# Nanobody substitutions against a putative Se/S carrier protein from Bacillota

The target was a putative Se/S carrier protein-like domain-containing protein from Bacillota, or possibly one domain of it: MEHYFLFAFDSPHAAISAQRLLSGCGAVVMPTLRSITASCGMSLRLRDEAIEQAKAIMRASGISPALYRLYRVEQEGKETRCNLVEF

The starting binder was this nanobody: DVQLVESGGGLVQAGGSLRVSCAASGRTSSIYIMGWFRQAPGKEREFVAAIGWGEDVRYYADSVKGRFTISRDSAKNTVYLQMNSLKPEDTAVYYCAAIVRGSRGFPDTRSAYNYWGQGTQVTVSS

Residues are numbered sequentially along each chain, with no antibody numbering scheme. All structures and binding outcomes here were predicted by computer, and none was measured.

The site combined a target strand, Glu79 to Leu84, with the loop from Arg34 to Ser39 and a patch around Ala8, Phe9, Tyr68 and Arg69. The binder's CDR2 and adjoining framework ran along the strand, joined to it by backbone hydrogen bonds. CDR1 met the loop, and CDR3 reached the patch. A script chose the substitutions, and each trial was built on and compared with the working design, the best found up to that point.

Trial 1. Arg104Lys, Phe106Tyr and Asp108Gln were made together in CDR3, and the predicted effect was strongly negative. Binder Arg104 had formed a salt bridge with target Asp10, and Asp108 another with target Arg69, while Phe106 lay against a patch including target Ala8, Phe9 and Ile36. The variant could not be placed reliably. Glutamine removed a charge and tyrosine added a polar hydroxyl, but no one substitution could be blamed. The starting sequence remained the working design.

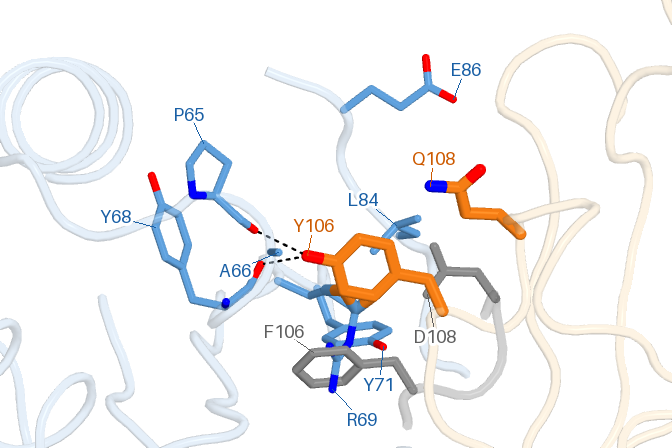
Phe106Tyr and Asp108Gln are shown with old side chains in gray, new ones in orange and target residues, including Tyr68, Arg69 and Leu84, in blue. Here and below, any dashes link polar atoms that lie close in one sampled model; the text counts only contacts that most of the models share.

Trial 2. Gly52Pro in CDR2, with Arg104Pro and Phe106Trp in CDR3, had a strongly negative predicted effect and was discarded. Binder Gly52 had only grazed target Ser35, whereas the other two residues had been well engaged. No dependable binding arrangement emerged. The prolines may have distorted their loops, and tryptophan may have been too large for the phenylalanine's space.

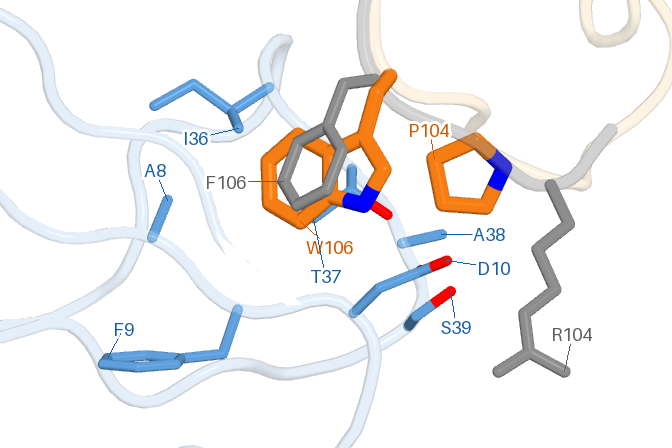
Phe106Trp and Arg104Pro are overlaid on the earlier pose, near target Phe9, Asp10 and Ile36.

Trial 3. For Gly52Trp, Gly105Thr and Phe106Met, the predicted effect was negative. The binder settled into a different pose, with Trp52 against target Pro12 and Ile16, and Thr105 just reaching target Gly41. Met106 left the phenylalanine's patch for target Val29, Met30, Pro31 and Met42. These hydrophobic contacts apparently did not make up for the original arrangement, and the working design stood.

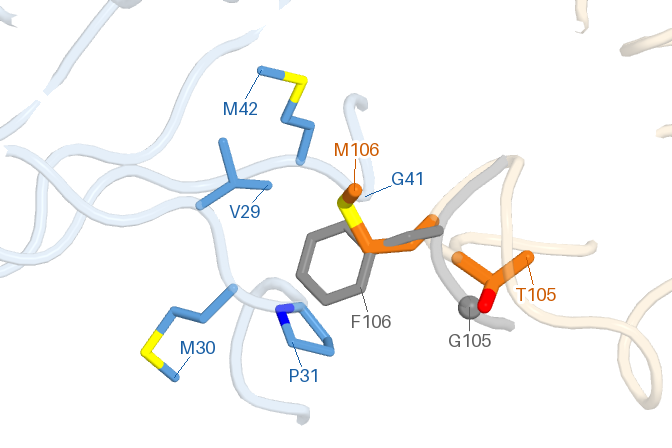
Phe106Met and Gly105Thr appear near target Val29, Met30, Pro31, Gly41 and Met42, with the old binder overlaid on the new pose.

Trial 4. Val57Ile, alone in CDR2, had a positive predicted effect. Valine had rested against target Thr80. Isoleucine kept that contact and also reached target Leu33 and Ser35, suggesting that its extra carbon filled space between the strand and the loop while its branched shape still suited an extended backbone. Elsewhere, binder Gly105 gained a backbone hydrogen bond to target Thr37, and Phe106 lost touch with that threonine. Ile57 entered the working design.

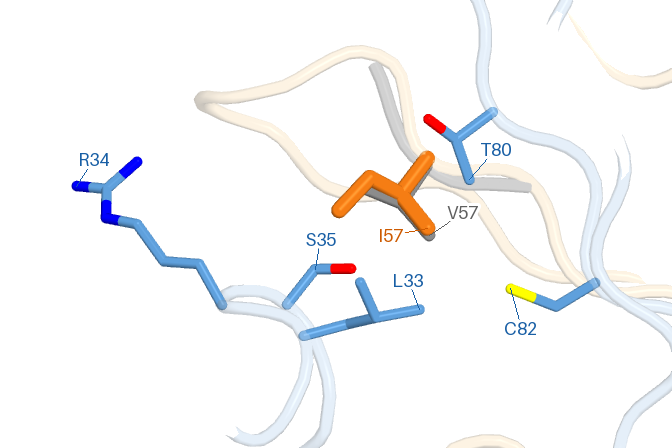
Val57Ile is shown with target Leu33, Arg34, Ser35, Thr80 and Cys82.

Trial 5. Ser30Gly in CDR1 came with Gly52Asp and Arg58Ser in CDR2, and the predicted effect was positive. Where glycine had offered little, Asp52 formed a salt bridge with target Arg34 and a hydrogen bond to target Ser35. Ser58 gave up the arginine's salt bridge with target Glu79 but kept the backbone bonds to Thr80 and Cys82. Position 30 had no lasting contact in either form. Binder Ile57 lost its contact with target Ser35, and binder Asp62 came up against the like-charged target Glu86. Asp52 was the most plausible source of the gain, though it was not tested alone. All three substitutions were carried forward.

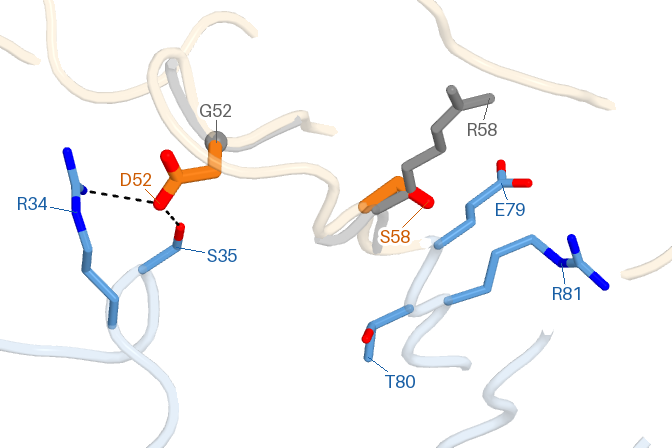
Arg58Ser and Gly52Asp are shown with target Arg34, Ser35, Glu79 and Thr80.

Trial 6. The predicted effect of Asp56Pro, in CDR2, was roughly neutral. Proline preserved the backbone hydrogen bond with target Thr80 and added packing against target Lys78 and Glu79, while the close approach of charges between binder Asp62 and target Glu86 disappeared. These seemingly helpful changes brought no clear gain, so the working design kept Asp56.

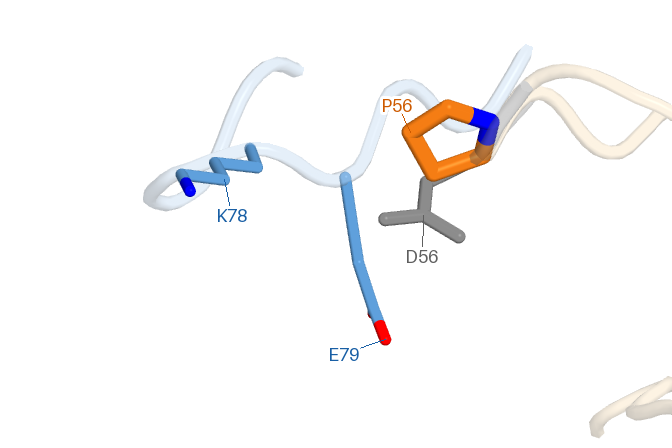
Asp56Pro is shown beside target Lys78 and Glu79.

Trial 7. Asp52Tyr was tried alone, with a strongly negative predicted effect. It removed the carboxylate that had engaged target Arg34 and Ser35, and the binder no longer had a reliable placement. Since earlier designs had docked with glycine here, the lost bonds were probably only part of the cause, and the rigid, bulky ring may also have crowded the target loop. Asp52 stayed.

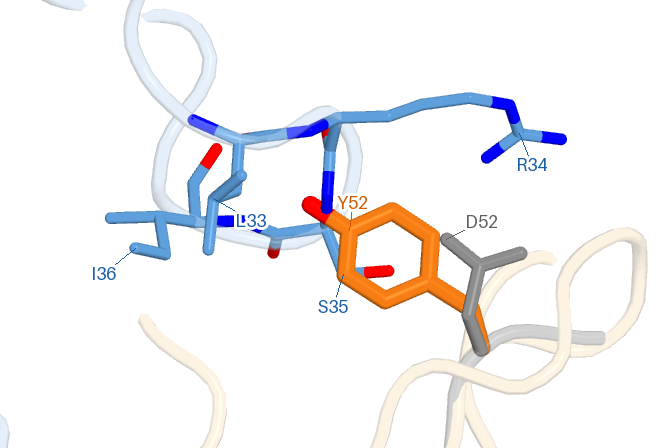
Asp52Tyr is overlaid on the earlier pose, beside target Leu33 to Ile36.

Trial 8. Pairing Asp52Arg with Asp56Ile gave a negative predicted effect. Arg52 still lay against target Arg34 and Ser35, but it set a positive charge beside Arg34 in place of the salt bridge. The hydrogen bond from binder Tyr32 to that arginine's backbone was lost, although binder Tyr59 gained one. Ile56 made the same contacts as the proline of trial 6, so the charge reversal was the likelier cause. Neither substitution was kept.

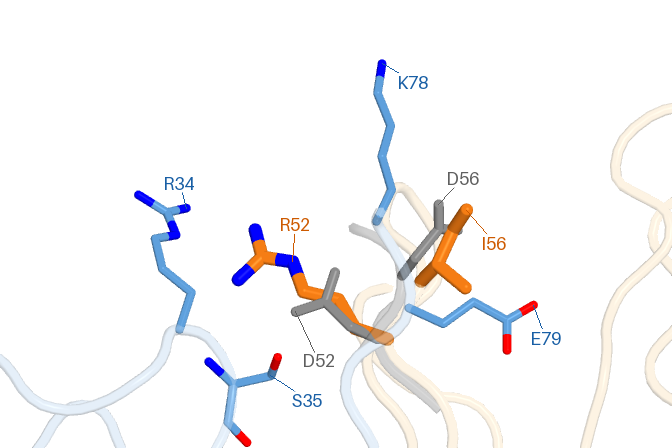
Asp56Ile and Asp52Arg are shown with target Arg34, Ser35, Lys78 and Glu79.

Trial 9. With Asp108Leu and Thr109Ile in CDR3, the predicted effect was strongly negative. Binder Asp108 had touched target Leu84 and formed a salt bridge with target Arg69, which Thr109 only brushed. The variant yielded no trustworthy complex and was dropped. Offering two hydrocarbon side chains to an arginine in place of its charged partner was a plausible cause.

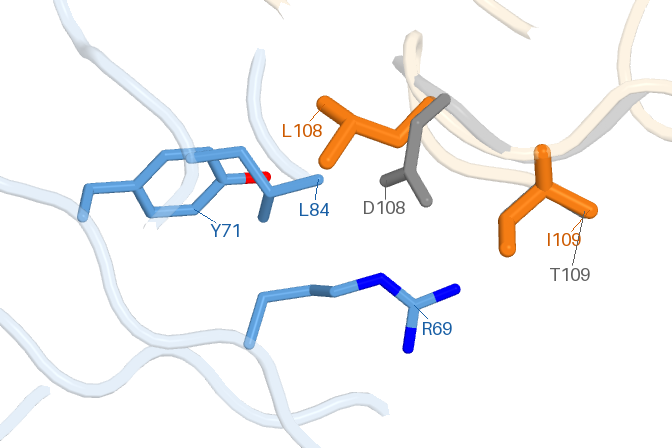
Asp108Leu and Thr109Ile are overlaid on the earlier pose, near target Arg69, Tyr71 and Leu84.

Trial 10. Ile57Leu, Ser58Gly and Tyr59Ser changed consecutive CDR2 residues, and their predicted effect was strongly negative. Ile57 had leaned on target Thr80, Ser58 had paired with the target strand, and Tyr59 had nestled among target Ser35, Ile36, Tyr71 and Cys82. The variant's position on the target was uncertain. Losing the ring probably left a gap, and glycine may have loosened the paired backbone. The working design was unchanged.

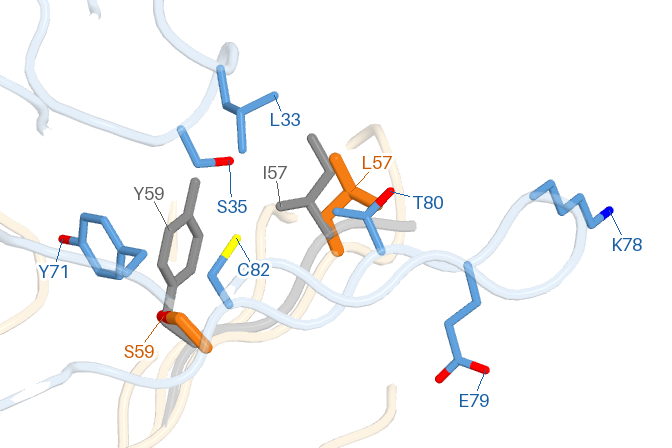
Tyr59Ser and Ile57Leu are overlaid on the earlier pose, near target Ser35, Tyr71, Thr80 and Cys82.

Trial 11. Asp56Trp, Ser58Pro and Arg104Phe produced a strongly negative predicted effect. The binder shifted to another pose, where positions 56 and 58 had no stable contact. Arg104 had by this stage only skimmed target Ser39, while Phe104 met a different surface, including target His3, Tyr4 and Val73. Proline has no backbone amide hydrogen to donate, so at position 58 it may have broken the pairing with target Thr80 and Cys82. The variant was set aside.

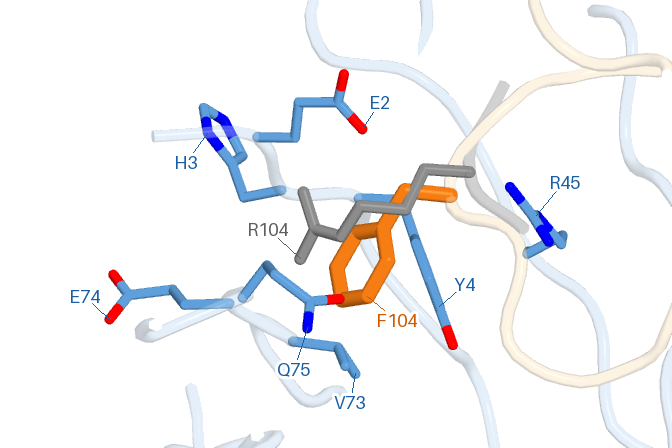
Arg104Phe appears near target His3, Tyr4, Arg45 and Val73, with the old binder overlaid on the new pose.

Trial 12. Arg104Gly, Phe106Val and Pro107Leu were combined in CDR3, and the predicted effect was strongly negative. Phe106 had spanned a broad patch including target Phe9, Ile36, Leu67 and Tyr68, with Pro107 also against Ile36. No credible docking remained. Valine was probably too short to cover that surface, and trading away a proline while adding a glycine may have made the loop too flexible. None of the three was retained.

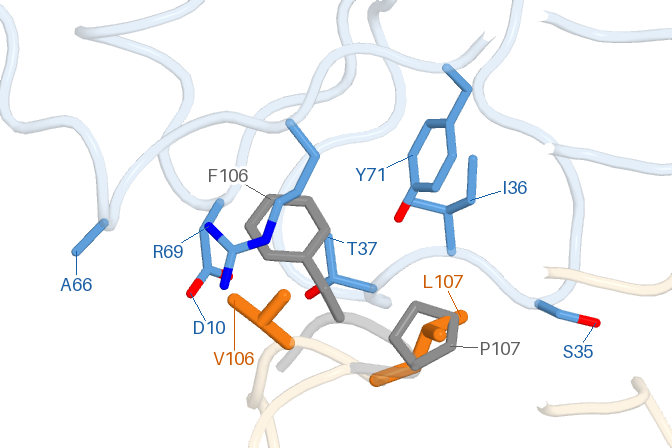
Phe106Val and Pro107Leu are overlaid on the earlier pose, near target Asp10, Ile36, Arg69 and Tyr71.

Trial 13. Arg101Asp and Gly105Ser, also in CDR3, had an essentially neutral predicted effect. Position 101 made no persistent contact with either charge. Gly105 had lightly touched target Asp10 and Thr37, and serine added only glancing contacts with target Ser35 and Ile36. These side chains seemed peripheral to the interface, and the working design stayed as it was.

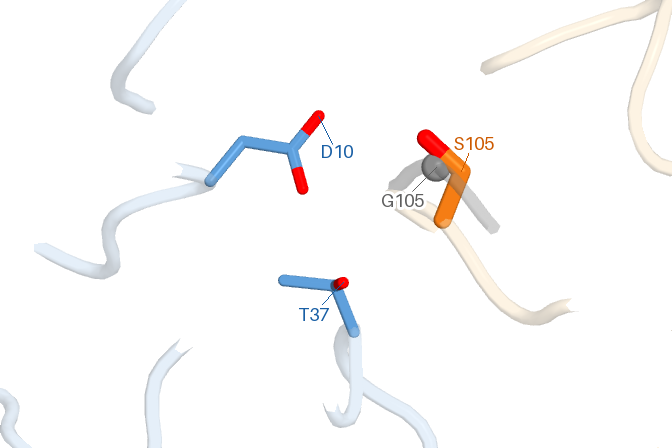
Gly105Ser is shown beside target Asp10 and Thr37.

Trial 14. For Asp52Thr with Pro107Tyr, the predicted effect was strongly negative. Threonine could not reproduce the salt bridge with target Arg34, and tyrosine put a large ring where a compact proline had met target Ile36. Either could have been responsible, and there was no reliable complex to inspect. Both were rejected.

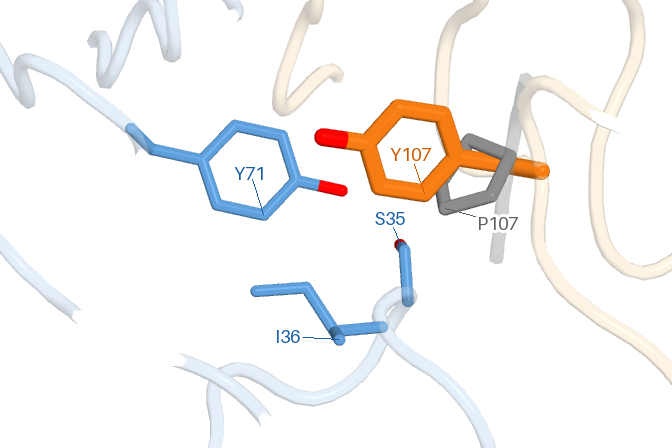
Pro107Tyr is overlaid on the earlier pose, near target Ser35, Ile36 and Tyr71.

Trial 15. Phe106Glu, on its own, had a strongly negative predicted effect. The ring had covered target Ala8, Phe9, Ile36 and their neighbors, and without it the binder found no convincing fit. Although target Arg69 was nearby, glutamate would have brought a charge onto a largely nonpolar patch, close to target Asp10. This trial isolated position 106 and supported a need for hydrophobic packing there. Phe106 remained.

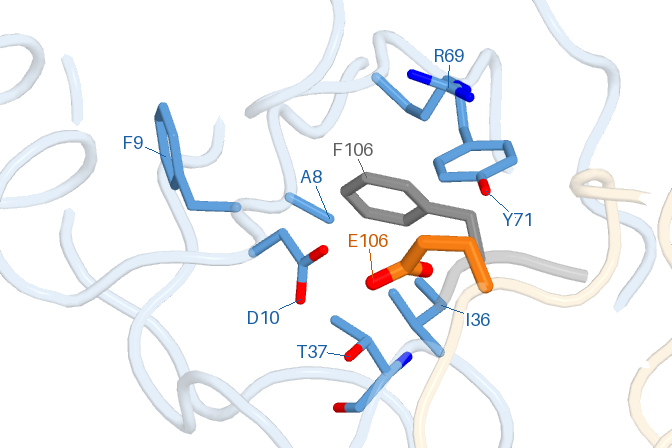
Phe106Glu is overlaid on the earlier pose, among target Ala8, Phe9, Asp10, Ile36 and Arg69.

Trial 16. Gly30Ser and Tyr32Asn in CDR1 accompanied Asp52Asn, and the predicted effect was strongly negative. Position 30 still had no regular partner. Tyr32 had lain against target Arg34 and Ser35 and hydrogen-bonded to the Arg34 backbone, whereas Asn32 scarcely reached Ser35. Asn52 kept its packing against Ser35 but lost both the salt bridge and the hydrogen bond, and binder Asp62 parted from target Glu86. Weakening two holds on the same target loop probably explained the decline, and the variant was dropped.

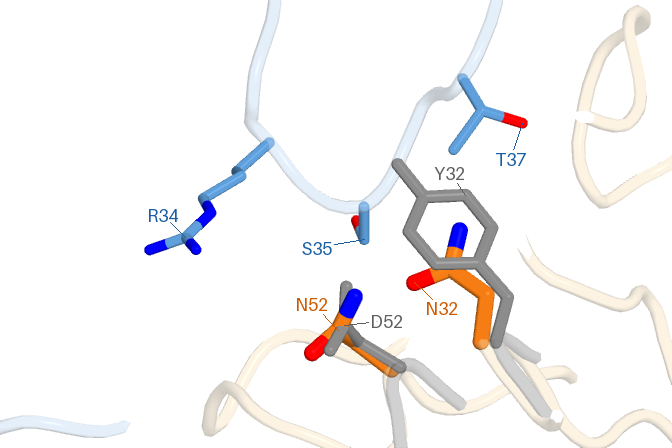
Asp52Asn and Tyr32Asn are shown with target Arg34, Ser35 and Thr37.

Trial 17. Asp56Pro was combined with Tyr59Phe in CDR2, and the predicted effect was positive. Pro56 again added packing against target Lys78 and Glu79, while Phe59 kept the tyrosine's contacts with target Ser35, Ile36, Tyr71 and Cys82. Because Asp56Pro alone had been neutral, the gain pointed to Tyr59Phe, by itself or together with the proline. The contacts did not show why. Tyr59 no longer made its original hydrogen bond to the backbone of target Ile36, so shedding an unpartnered hydroxyl may have helped. Both substitutions were kept.

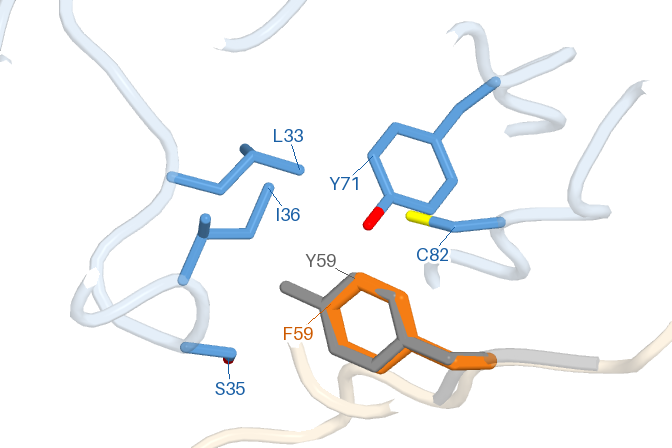
Tyr59Phe is shown among target Leu33, Ser35, Ile36, Tyr71 and Cys82.

The best design overall carried Ser30Gly, Gly52Asp, Asp56Pro, Val57Ile, Arg58Ser and Tyr59Phe. Their combined predicted effect relative to the start was strongly positive, and the interface was modelled with confidence.

Its sequence was: DVQLVESGGGLVQAGGSLRVSCAASGRTSGIYIMGWFRQAPGKEREFVAAIDWGEPISFYADSVKGRFTISRDSAKNTVYLQMNSLKPEDTAVYYCAAIVRGSRGFPDTRSAYNYWGQGTQVTVSS

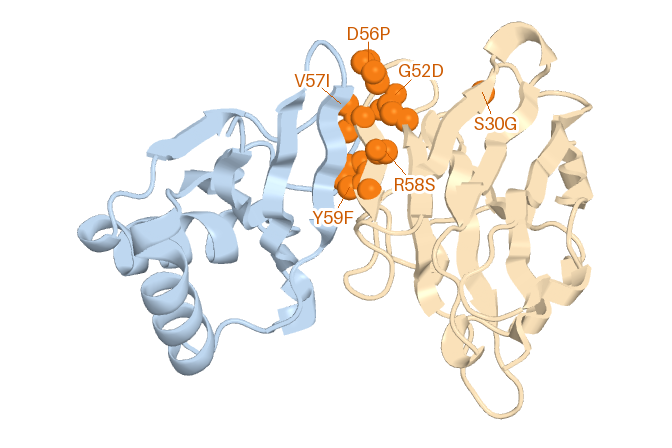
The whole final complex is shown with the target in pale blue, the binder in pale orange and the side chains that differ from the start as orange spheres.

Against this target, the predictions favored a binder whose positions 56, 58 and 60 paired through their backbones with target Thr80, Cys82 and Leu84. Along that stretch they preferred isoleucine at 57 and an aromatic ring at 59, with phenylalanine doing best alongside Pro56, while the salt bridge from position 58 was dispensable. At target Arg34 and Ser35, they favored a short acidic side chain at binder position 52, supported by Tyr32. In CDR3 they favored keeping Phe106 on the hydrophobic patch, Pro107 against target Ile36 and Asp108 opposite target Arg69.

The clearest things to avoid, each tested alone, were tyrosine at binder position 52 and glutamate at 106. With less certainty, because the substitutions came in groups, the predictions also disfavored reversing or removing the charge of Asp52, proline or glycine at 58, small polar residues at 32 and 59, other replacements for Phe106 or Pro107, and loss of the acid at 108.